The binder covers a patch of the bacterial sensory rhodopsin transducer made of exposed strands, their neighbouring loops and a short helix. The patch offers aliphatic side chains and a tryptophan, with charged residues around the rim.

Target sequence: MNKEIGAKIWLIPDAYLPEIGDPNLPSHESTCILNVNDKPAKVKFTFYFEDRDPIESKEIIVLPERTWHVRLDKSEEILGVKLERNVPFAIKVESDVKIVVQHSRLDTRQPNLSYMTAIAWNVD

The starting design is a 64-residue minibinder: QRYYYRVGGYYFEDEDDFQMAYTEWYEKYGDPDDPDKWPPNSDDPEDIENFLEAYEEVMRRKNQ

Predicted complex (target, then binder):
Amino acid sequence: MNKEIGAKIWLIPDAYLPEIGDPNLPSHESTCILNVNDKPAKVKFTFYFEDRDPIESKEIIVLPERTWHVRLDKSEEILGVKLERNVPFAIKVESDVKIVVQHSRLDTRQPNLSYMTAIAWNVD
Amino acid sequence: QRYYYRVGGYYFEDEDDFQMAYTEWYEKYGDPDDPDKWPPNSDDPEDIENFLEAYEEVMRRKNQ
């Protein structure tokens, strides 16, 4: 029996694009998606805000047995959604095939740099 | 050091550009019910050419 691994719904309650900081290493966030299954995963983002209605992305595909570390500072070209720097948001990631989602933020506004990473909260 | 993604003998530096090209290729040629129709076969010149065409389309839209 093939063991399907992951979940189809993931939540990231705190996301934030800091100001660029170092232009040679711009501040950013990545939504890191791992598909360990043998079918392509169709993945959609929904971005939630403190002061406006949510925005749904276009779908992307993460290949079987592959990973994609989606740069959210490139969200318009990748996901069809423009995300503003310095505006807090949250993310729902949905997939038709089970995946695993990790979130990370690099903040280069300070010379000492700030990096954080967390596994998203899965529902399923 | 730069990191490279590869199809056939071709190398790509940007992960997001590479993955968007795969999405474009998949939408044109992919079939989730037929393993011969995804992912592109790096040993098949036609699959390589179709992937390169998808990549050019991604880069064209990006530069508009």

All effects on binding here are predictions, drawn from computer-generated structures rather than from measurement.

The binder's first helix lies across target Ile61, Leu63 and Trp68, with its early turns near Lys74, Glu77 and Ile78. A binder loop carrying Trp38 meets target Lys39 and Pro40. Each design is compared with the working design, the best so far.

## Design 1: Q19K and Y22F

With Q19K and Y22F in the first helix, predicted affinity is about the same. Lys19 keeps the glutamine's hydrogen bond to the target's Thr67 backbone and its contact with Trp68. Phe22, lacking the hydroxyl, reaches target Ile61 as well as Leu63, while binder Asp14 and Glu15 lose their contacts. The starting sequence remains the working design.

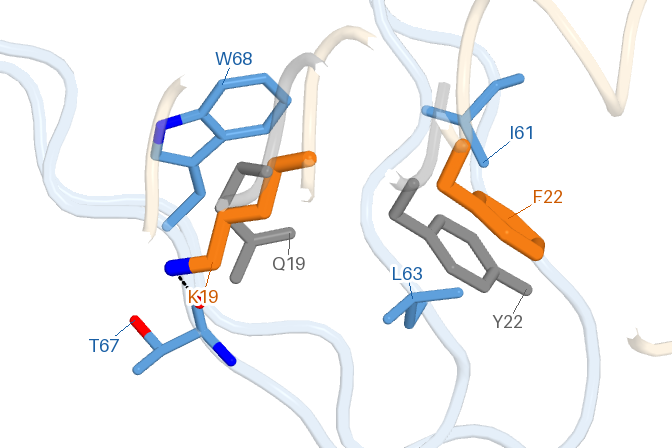
Q19K and Y22F near target Ile61, Leu63, Thr67 and Trp68, with old side chains gray, new ones orange and target residues blue. Dashes in these pictures mark polar contacts in a single prediction; a bond that most other predictions lack is treated as absent in the text.

## Design 2: D14E and D16Y

D14E with D16Y is predicted to bind worse. Both aspartates, in a loop and the first helix respectively, formed salt bridges with target Lys74, and Asp16 also hydrogen-bonded to Trp68. Tyrosine removes one of those charges, but the new complex is too uncertain for its contacts to be read.

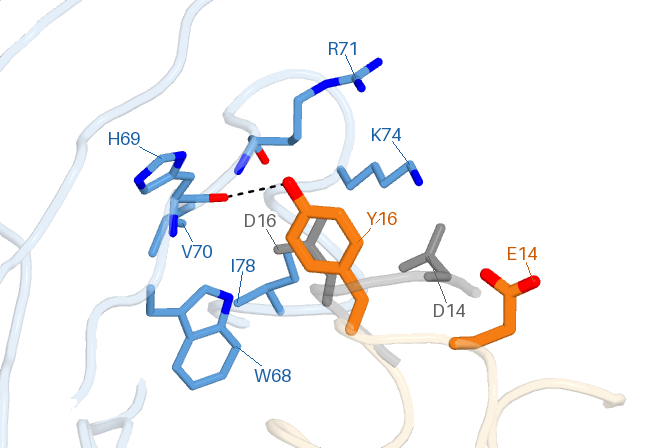
D14E and D16Y beside target Trp68, Arg71, Lys74 and Ile78.

## Design 3: Q19N and E27L

Q19N and E27L, both in the first helix, are expected to enhance affinity greatly. The shorter Asn19 stays against target Trp68 but gives up the Thr67 hydrogen bond. Glu27 had no stable partner, whereas Leu27 grazes target Lys42, Glu59 and Ile61. The binder shifts, its Pro32 backbone gaining a hydrogen bond to target Lys39 as its Asp14 and Glu15 disengage.

Removing a carboxylate near Glu59 and offering Ile61 a nonpolar neighbour plausibly helps, though the two substitutions cannot be separated. This becomes the working design.

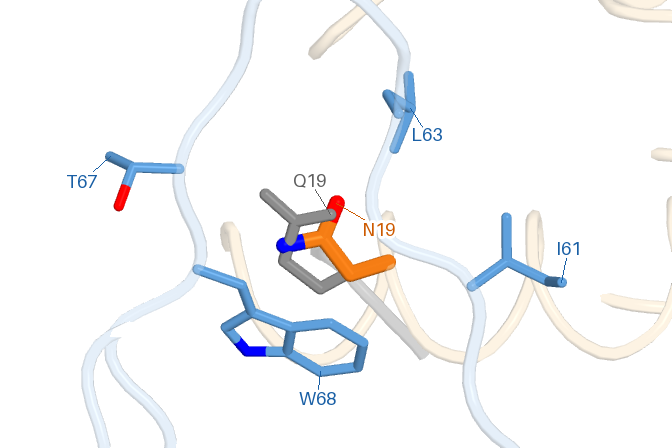
Q19N with target Ile61, Leu63, Thr67 and Trp68.

## Design 4: Y4P and P39Y

Predicted affinity increases with the loop substitutions Y4P and P39Y. Pro4 loses the tyrosine's contact with target Arg66, while Tyr39 reaches target Leu63, which the proline did not. Extra cover for that leucine may outweigh the loss, although either change could be responsible. Both enter the working design, in which Leu27 now rests on target Ile61.

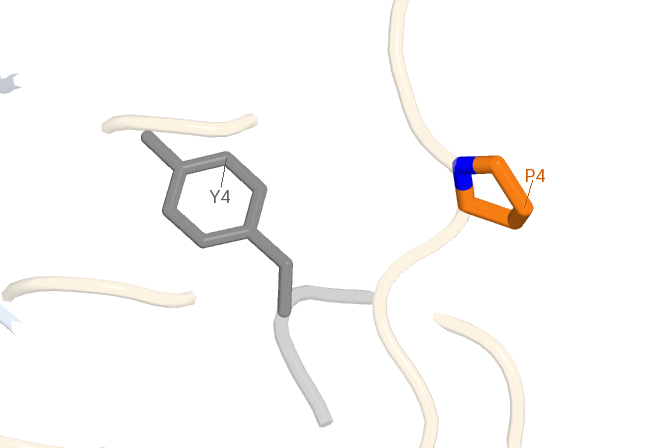
Y4P, with the old binder laid onto the new pose and no target residue near enough to draw.

## Design 5: Y3W and L27Q

The predicted effect of Y3W and L27Q is negative. Neither ring at loop position 3 holds a contact with the target. Gln27 trades the leucine's packing against target Ile61 for a hydrogen bond to the Glu59 backbone, and binder Pro32 loses its bond to Lys39. An amide that must shed water to bind may be poor compensation for nonpolar contact.

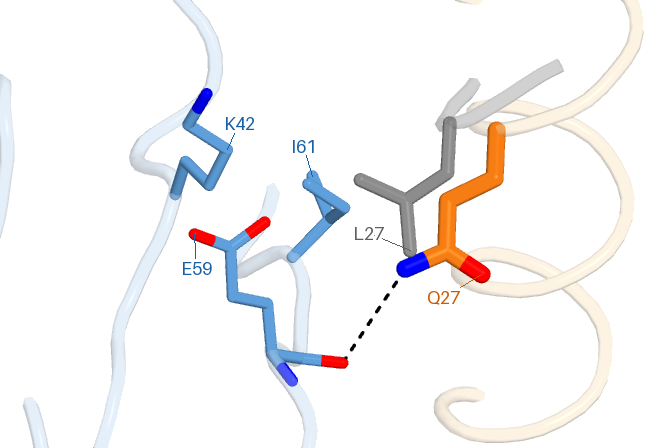
L27Q beside target Lys42, Glu59 and Ile61.

## Design 6: M20R and L27I

Predicted affinity is far lower with M20R and L27I. Met20, in the first helix, lay against target Trp68, Glu77 and Ile78. Arginine gains a salt bridge and a backbone hydrogen bond with Glu77 but leaves Ile78, while Ile27 loses Ile61 and only brushes Glu59. The new polar bonds apparently cannot replace two hydrophobic contacts.

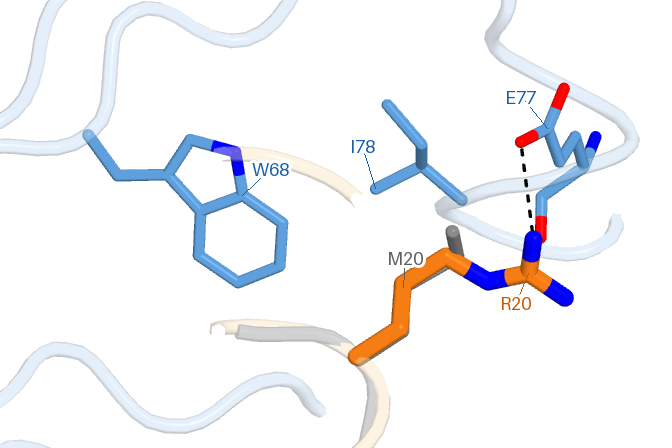
M20R among target Trp68, Glu77 and Ile78.

## Design 7: N19Q and L27Q

Combining N19Q with L27Q is expected to reduce affinity. Gln19 recovers the hydrogen bond to the target's Thr67 backbone, and Gln27 again bonds to the Glu59 backbone instead of touching Ile61. As design 5 shares L27Q, losing the leucine is the likelier cause.

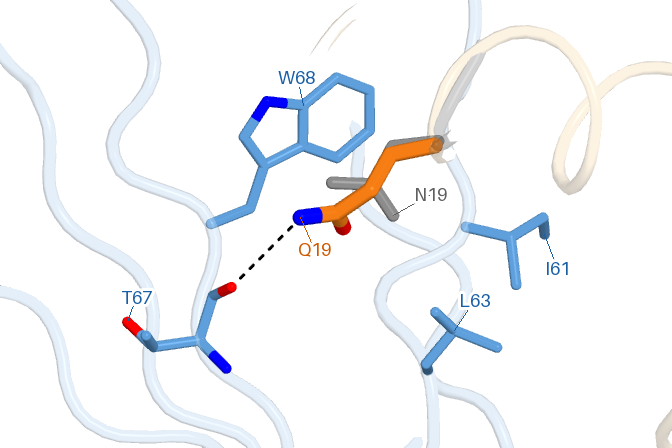
N19Q near target Ile61, Leu63, Thr67 and Trp68.

## Design 8: F18L and Y26L

F18L and Y26L make predicted binding much worse. Both replace rings on the first helix with smaller side chains. Leu18 no longer reaches target Leu63; Leu26 still meets Pro40 and Ile61, presumably covering less of them. Binder Tyr22 also leaves Ile61 and Pro32 loses its hydrogen bond, losses that a recovered salt bridge from Asp14 to target Lys74 does not appear to offset.

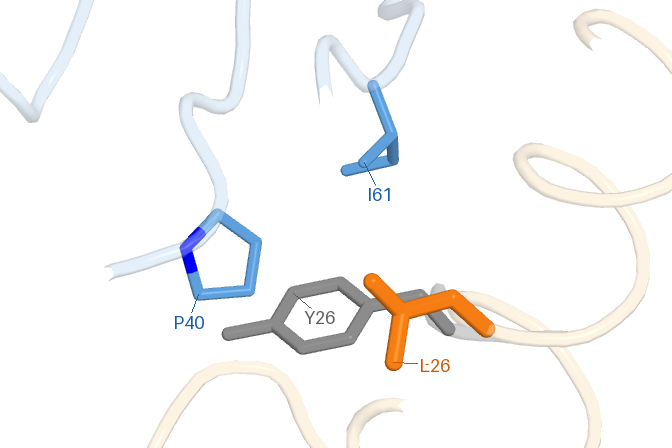
Y26L against target Pro40 and Ile61.

## Design 9: D16A and L27F

With D16A and L27F, predicted affinity decreases sharply. Alanine can make neither the hydrogen bond to target Trp68 nor the salt bridge to Lys74. Phe27 keeps Ile61 and adds Lys42 and Glu59, so the missing carboxylate is the more obvious suspect, though a ring between charged residues may carry its own cost.

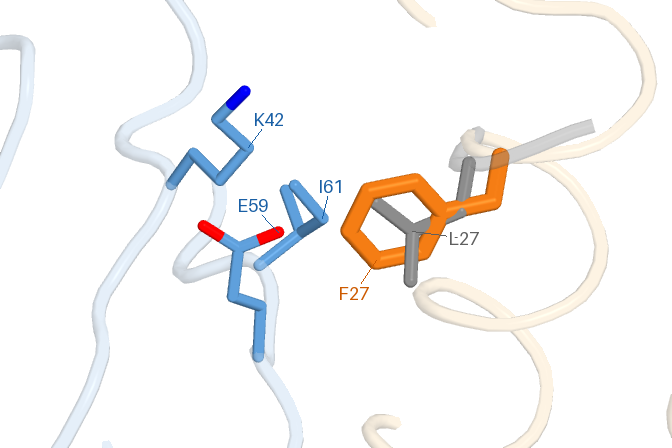
L27F with target Lys42, Glu59 and Ile61.

## Design 10: D17K and N19I

The pair D17K and N19I has a strongly negative predicted effect. Lys17, in the first helix, removes a like-charge pairing with target Glu77 but scarcely reaches it. Ile19 keeps Trp68 and adds Leu63, while binder Leu27 comes off Ile61. Both local changes look reasonable, and the contacts do not explain so large a drop.

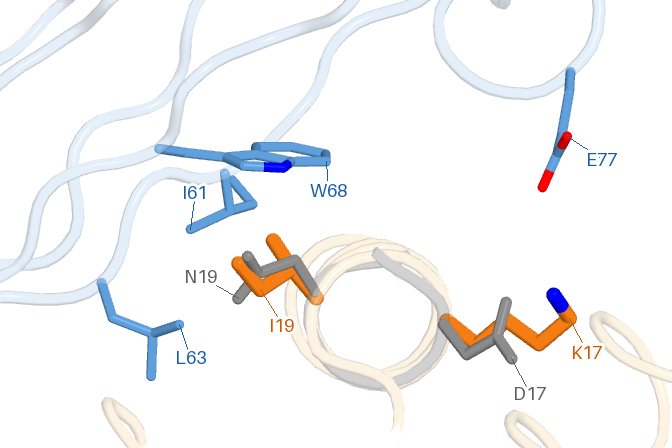
D17K and N19I near target Ile61, Leu63, Trp68 and Glu77.

## Design 11: T23L and W38Q

T23L together with W38Q is predicted to bind far worse. Thr23, mid-helix, lay against target Ile60 and Ile61 and hydrogen-bonded to the Ile61 backbone, which a leucine side chain cannot do. Binder Trp38 covered target Asp38, Lys39 and Pro40 with a ring that glutamine lacks. No reliable arrangement emerges for the new complex, so these explanations are tentative.

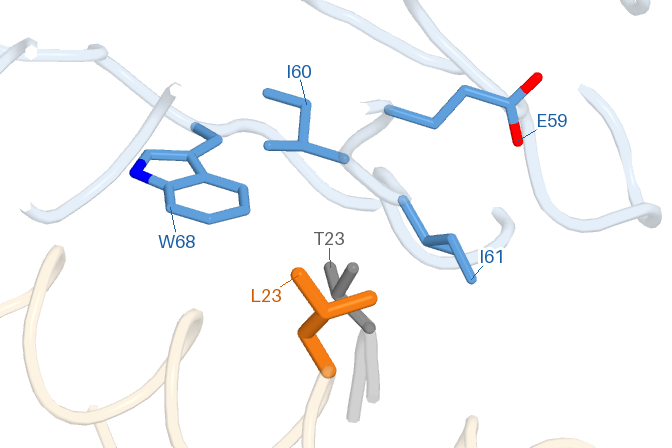
T23L beside target Glu59, Ile60, Ile61 and Trp68.

## Design 12: F18M and W38K

Predicted affinity falls steeply on introducing F18M and W38K. Met18 loses target Leu63, and the new lysine leaves the target's Asp38 to Pro40 loop for Pro64. The binder moves, gaining contacts with target His69 and Lys74 but shedding some with Ile60, Ile61 and Glu77. Flexible chains seem poor replacements for these two rings.

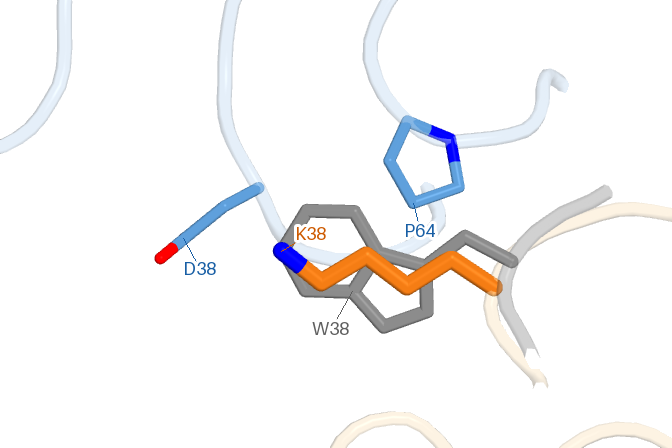
W38K with target Asp38 and Pro64, the old binder laid onto the new pose.

## Design 13: D16N and L27V

D16N and L27V are expected to reduce affinity greatly. Asn16 is similar in shape to aspartate but neutral, and it abandons target Trp68 and Lys74 for a hydrogen bond to Glu77 and contact with Ile78. Val27 seems too short to reach Ile61. Both ends of the helix thus lose their former partners.

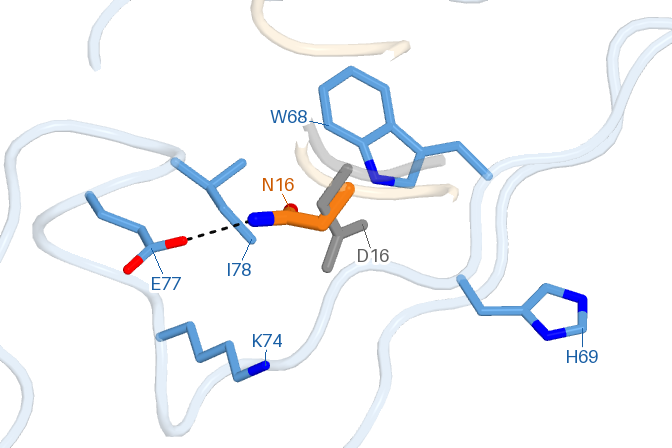
D16N among target Trp68, His69, Lys74, Glu77 and Ile78.

## Design 14: N19Q and L27H

Predicted affinity is lower with N19Q and L27H. Gln19 again bonds to the target's Thr67 backbone. His27 bonds to the Glu59 backbone and also touches Glu59 and Ile61, so the contacts alone do not explain the decline. Histidine's polarity may suit Ile61 less well, or the longer Gln19 may contribute.

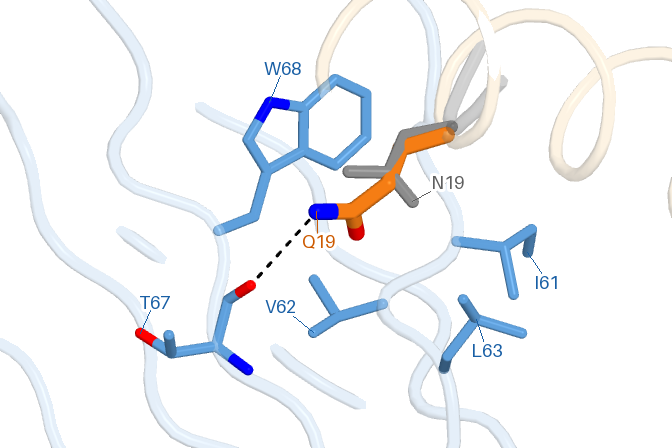
N19Q beside target Ile61, Val62, Leu63, Thr67 and Trp68.

## Design 15: Y22M and W38Y

For Y22M with W38Y, the predicted effect is strongly negative. Met22 keeps target Leu63 but loses Ile61, and the smaller ring of Tyr38 holds target Lys39 and Pro40 but not Asp38. Binder Phe18 and Pro32 also lose their contacts, suggesting that the large aromatics support their neighbours.

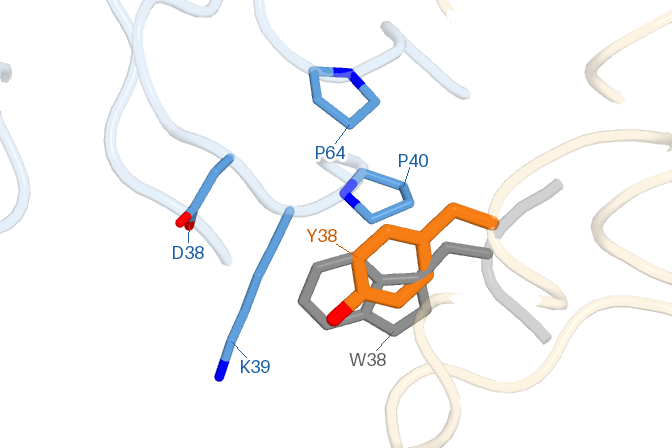
W38Y near target Asp38, Lys39, Pro40 and Pro64.

## Design 16: D16W and P32Q

The design carrying D16W and P32Q is predicted to bind much worse. Trp16 lies against target Glu77 and Ile78, forfeiting the aspartate's bonds to Trp68 and Lys74, and binder Met20 leaves Glu77. Gln32 only skims the target and loses the backbone hydrogen bond to Lys39, perhaps because proline held that loop in shape.

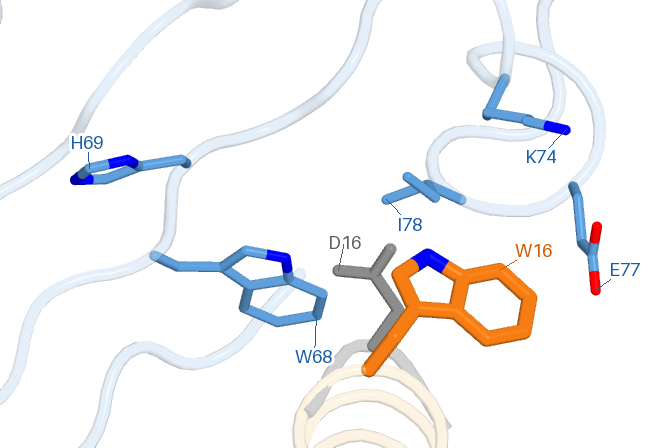
D16W with target Trp68, His69, Lys74, Glu77 and Ile78.

## Design 17: D17Y and M20T

Predicted affinity decreases greatly with D17Y and M20T. Tyr17 replaces an unfavourable charge pairing with packing against target Lys74 and Glu77. The short Thr20, however, hardly reaches Trp68, Glu77 or Ile78, and binder Phe18 and Pro32 disengage. Together with design 6, this suggests that position 20 needs both length and nonpolar character.

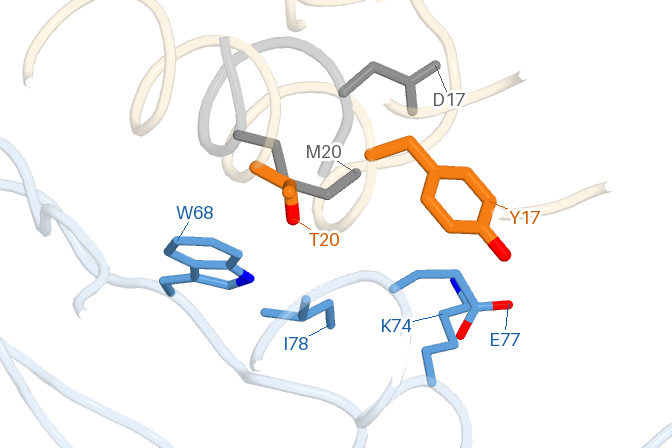
D17Y and M20T among target Trp68, Lys74, Glu77 and Ile78.

## Design 18: F18Y and Y22I

F18Y plus Y22I gives a far lower predicted affinity. With its added hydroxyl, Tyr18 only grazes target Leu63, while Ile22 keeps Leu63 but misses Ile61. Binder Leu27 and Pro32 lose their partners too. Gains around target His69, Arg71 and Lys74 apparently cannot make up for the thinner hydrophobic cover.

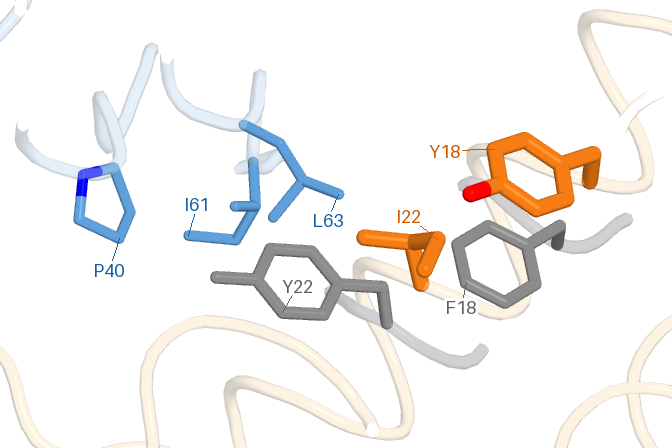
F18Y and Y22I near target Pro40, Ile61 and Leu63.

## What the target wants

The best is design 4, which carries Y4P, Q19N, E27L and P39Y. It has a confidently modelled interface and is predicted to bind far better than the start.

Final sequence: QRYPYRVGGYYFEDEDDFNMAYTEWYLKYGDPDDPDKWYPNSDDPEDIENFLEAYEEVMRRKNQ

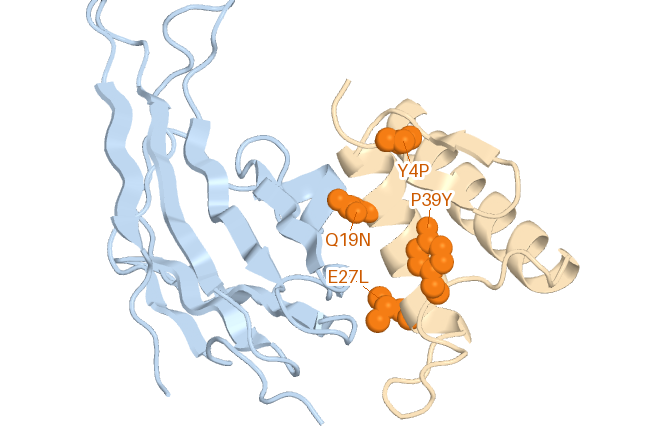
The final complex, with the target pale blue, the binder pale orange and side chains that differ from the start as orange spheres.

Substitutions always came in pairs, so preferences at single positions are inferences. The predictions favor broad cover of target Pro40, Ile61 and Leu63 by the binder's aromatic Phe18, Tyr22, Tyr26 and Tyr39, with leucine at 27. They also favor the long, nonpolar Met20 between target Trp68 and Ile78, the compact Asn19 beside Trp68, and the large ring of binder Trp38 over the target's Asp38 to Pro40 loop.

The favored polar contacts are few and specific: binder Asp16 with target Trp68 and Lys74, Thr23 with the Ile61 backbone, and the Pro32 backbone with Lys39. The predictions argue against shrinking the aromatics, removing the charge at 16, or trading hydrophobic contact at 20 and 27 for new hydrogen bonds or salt bridges.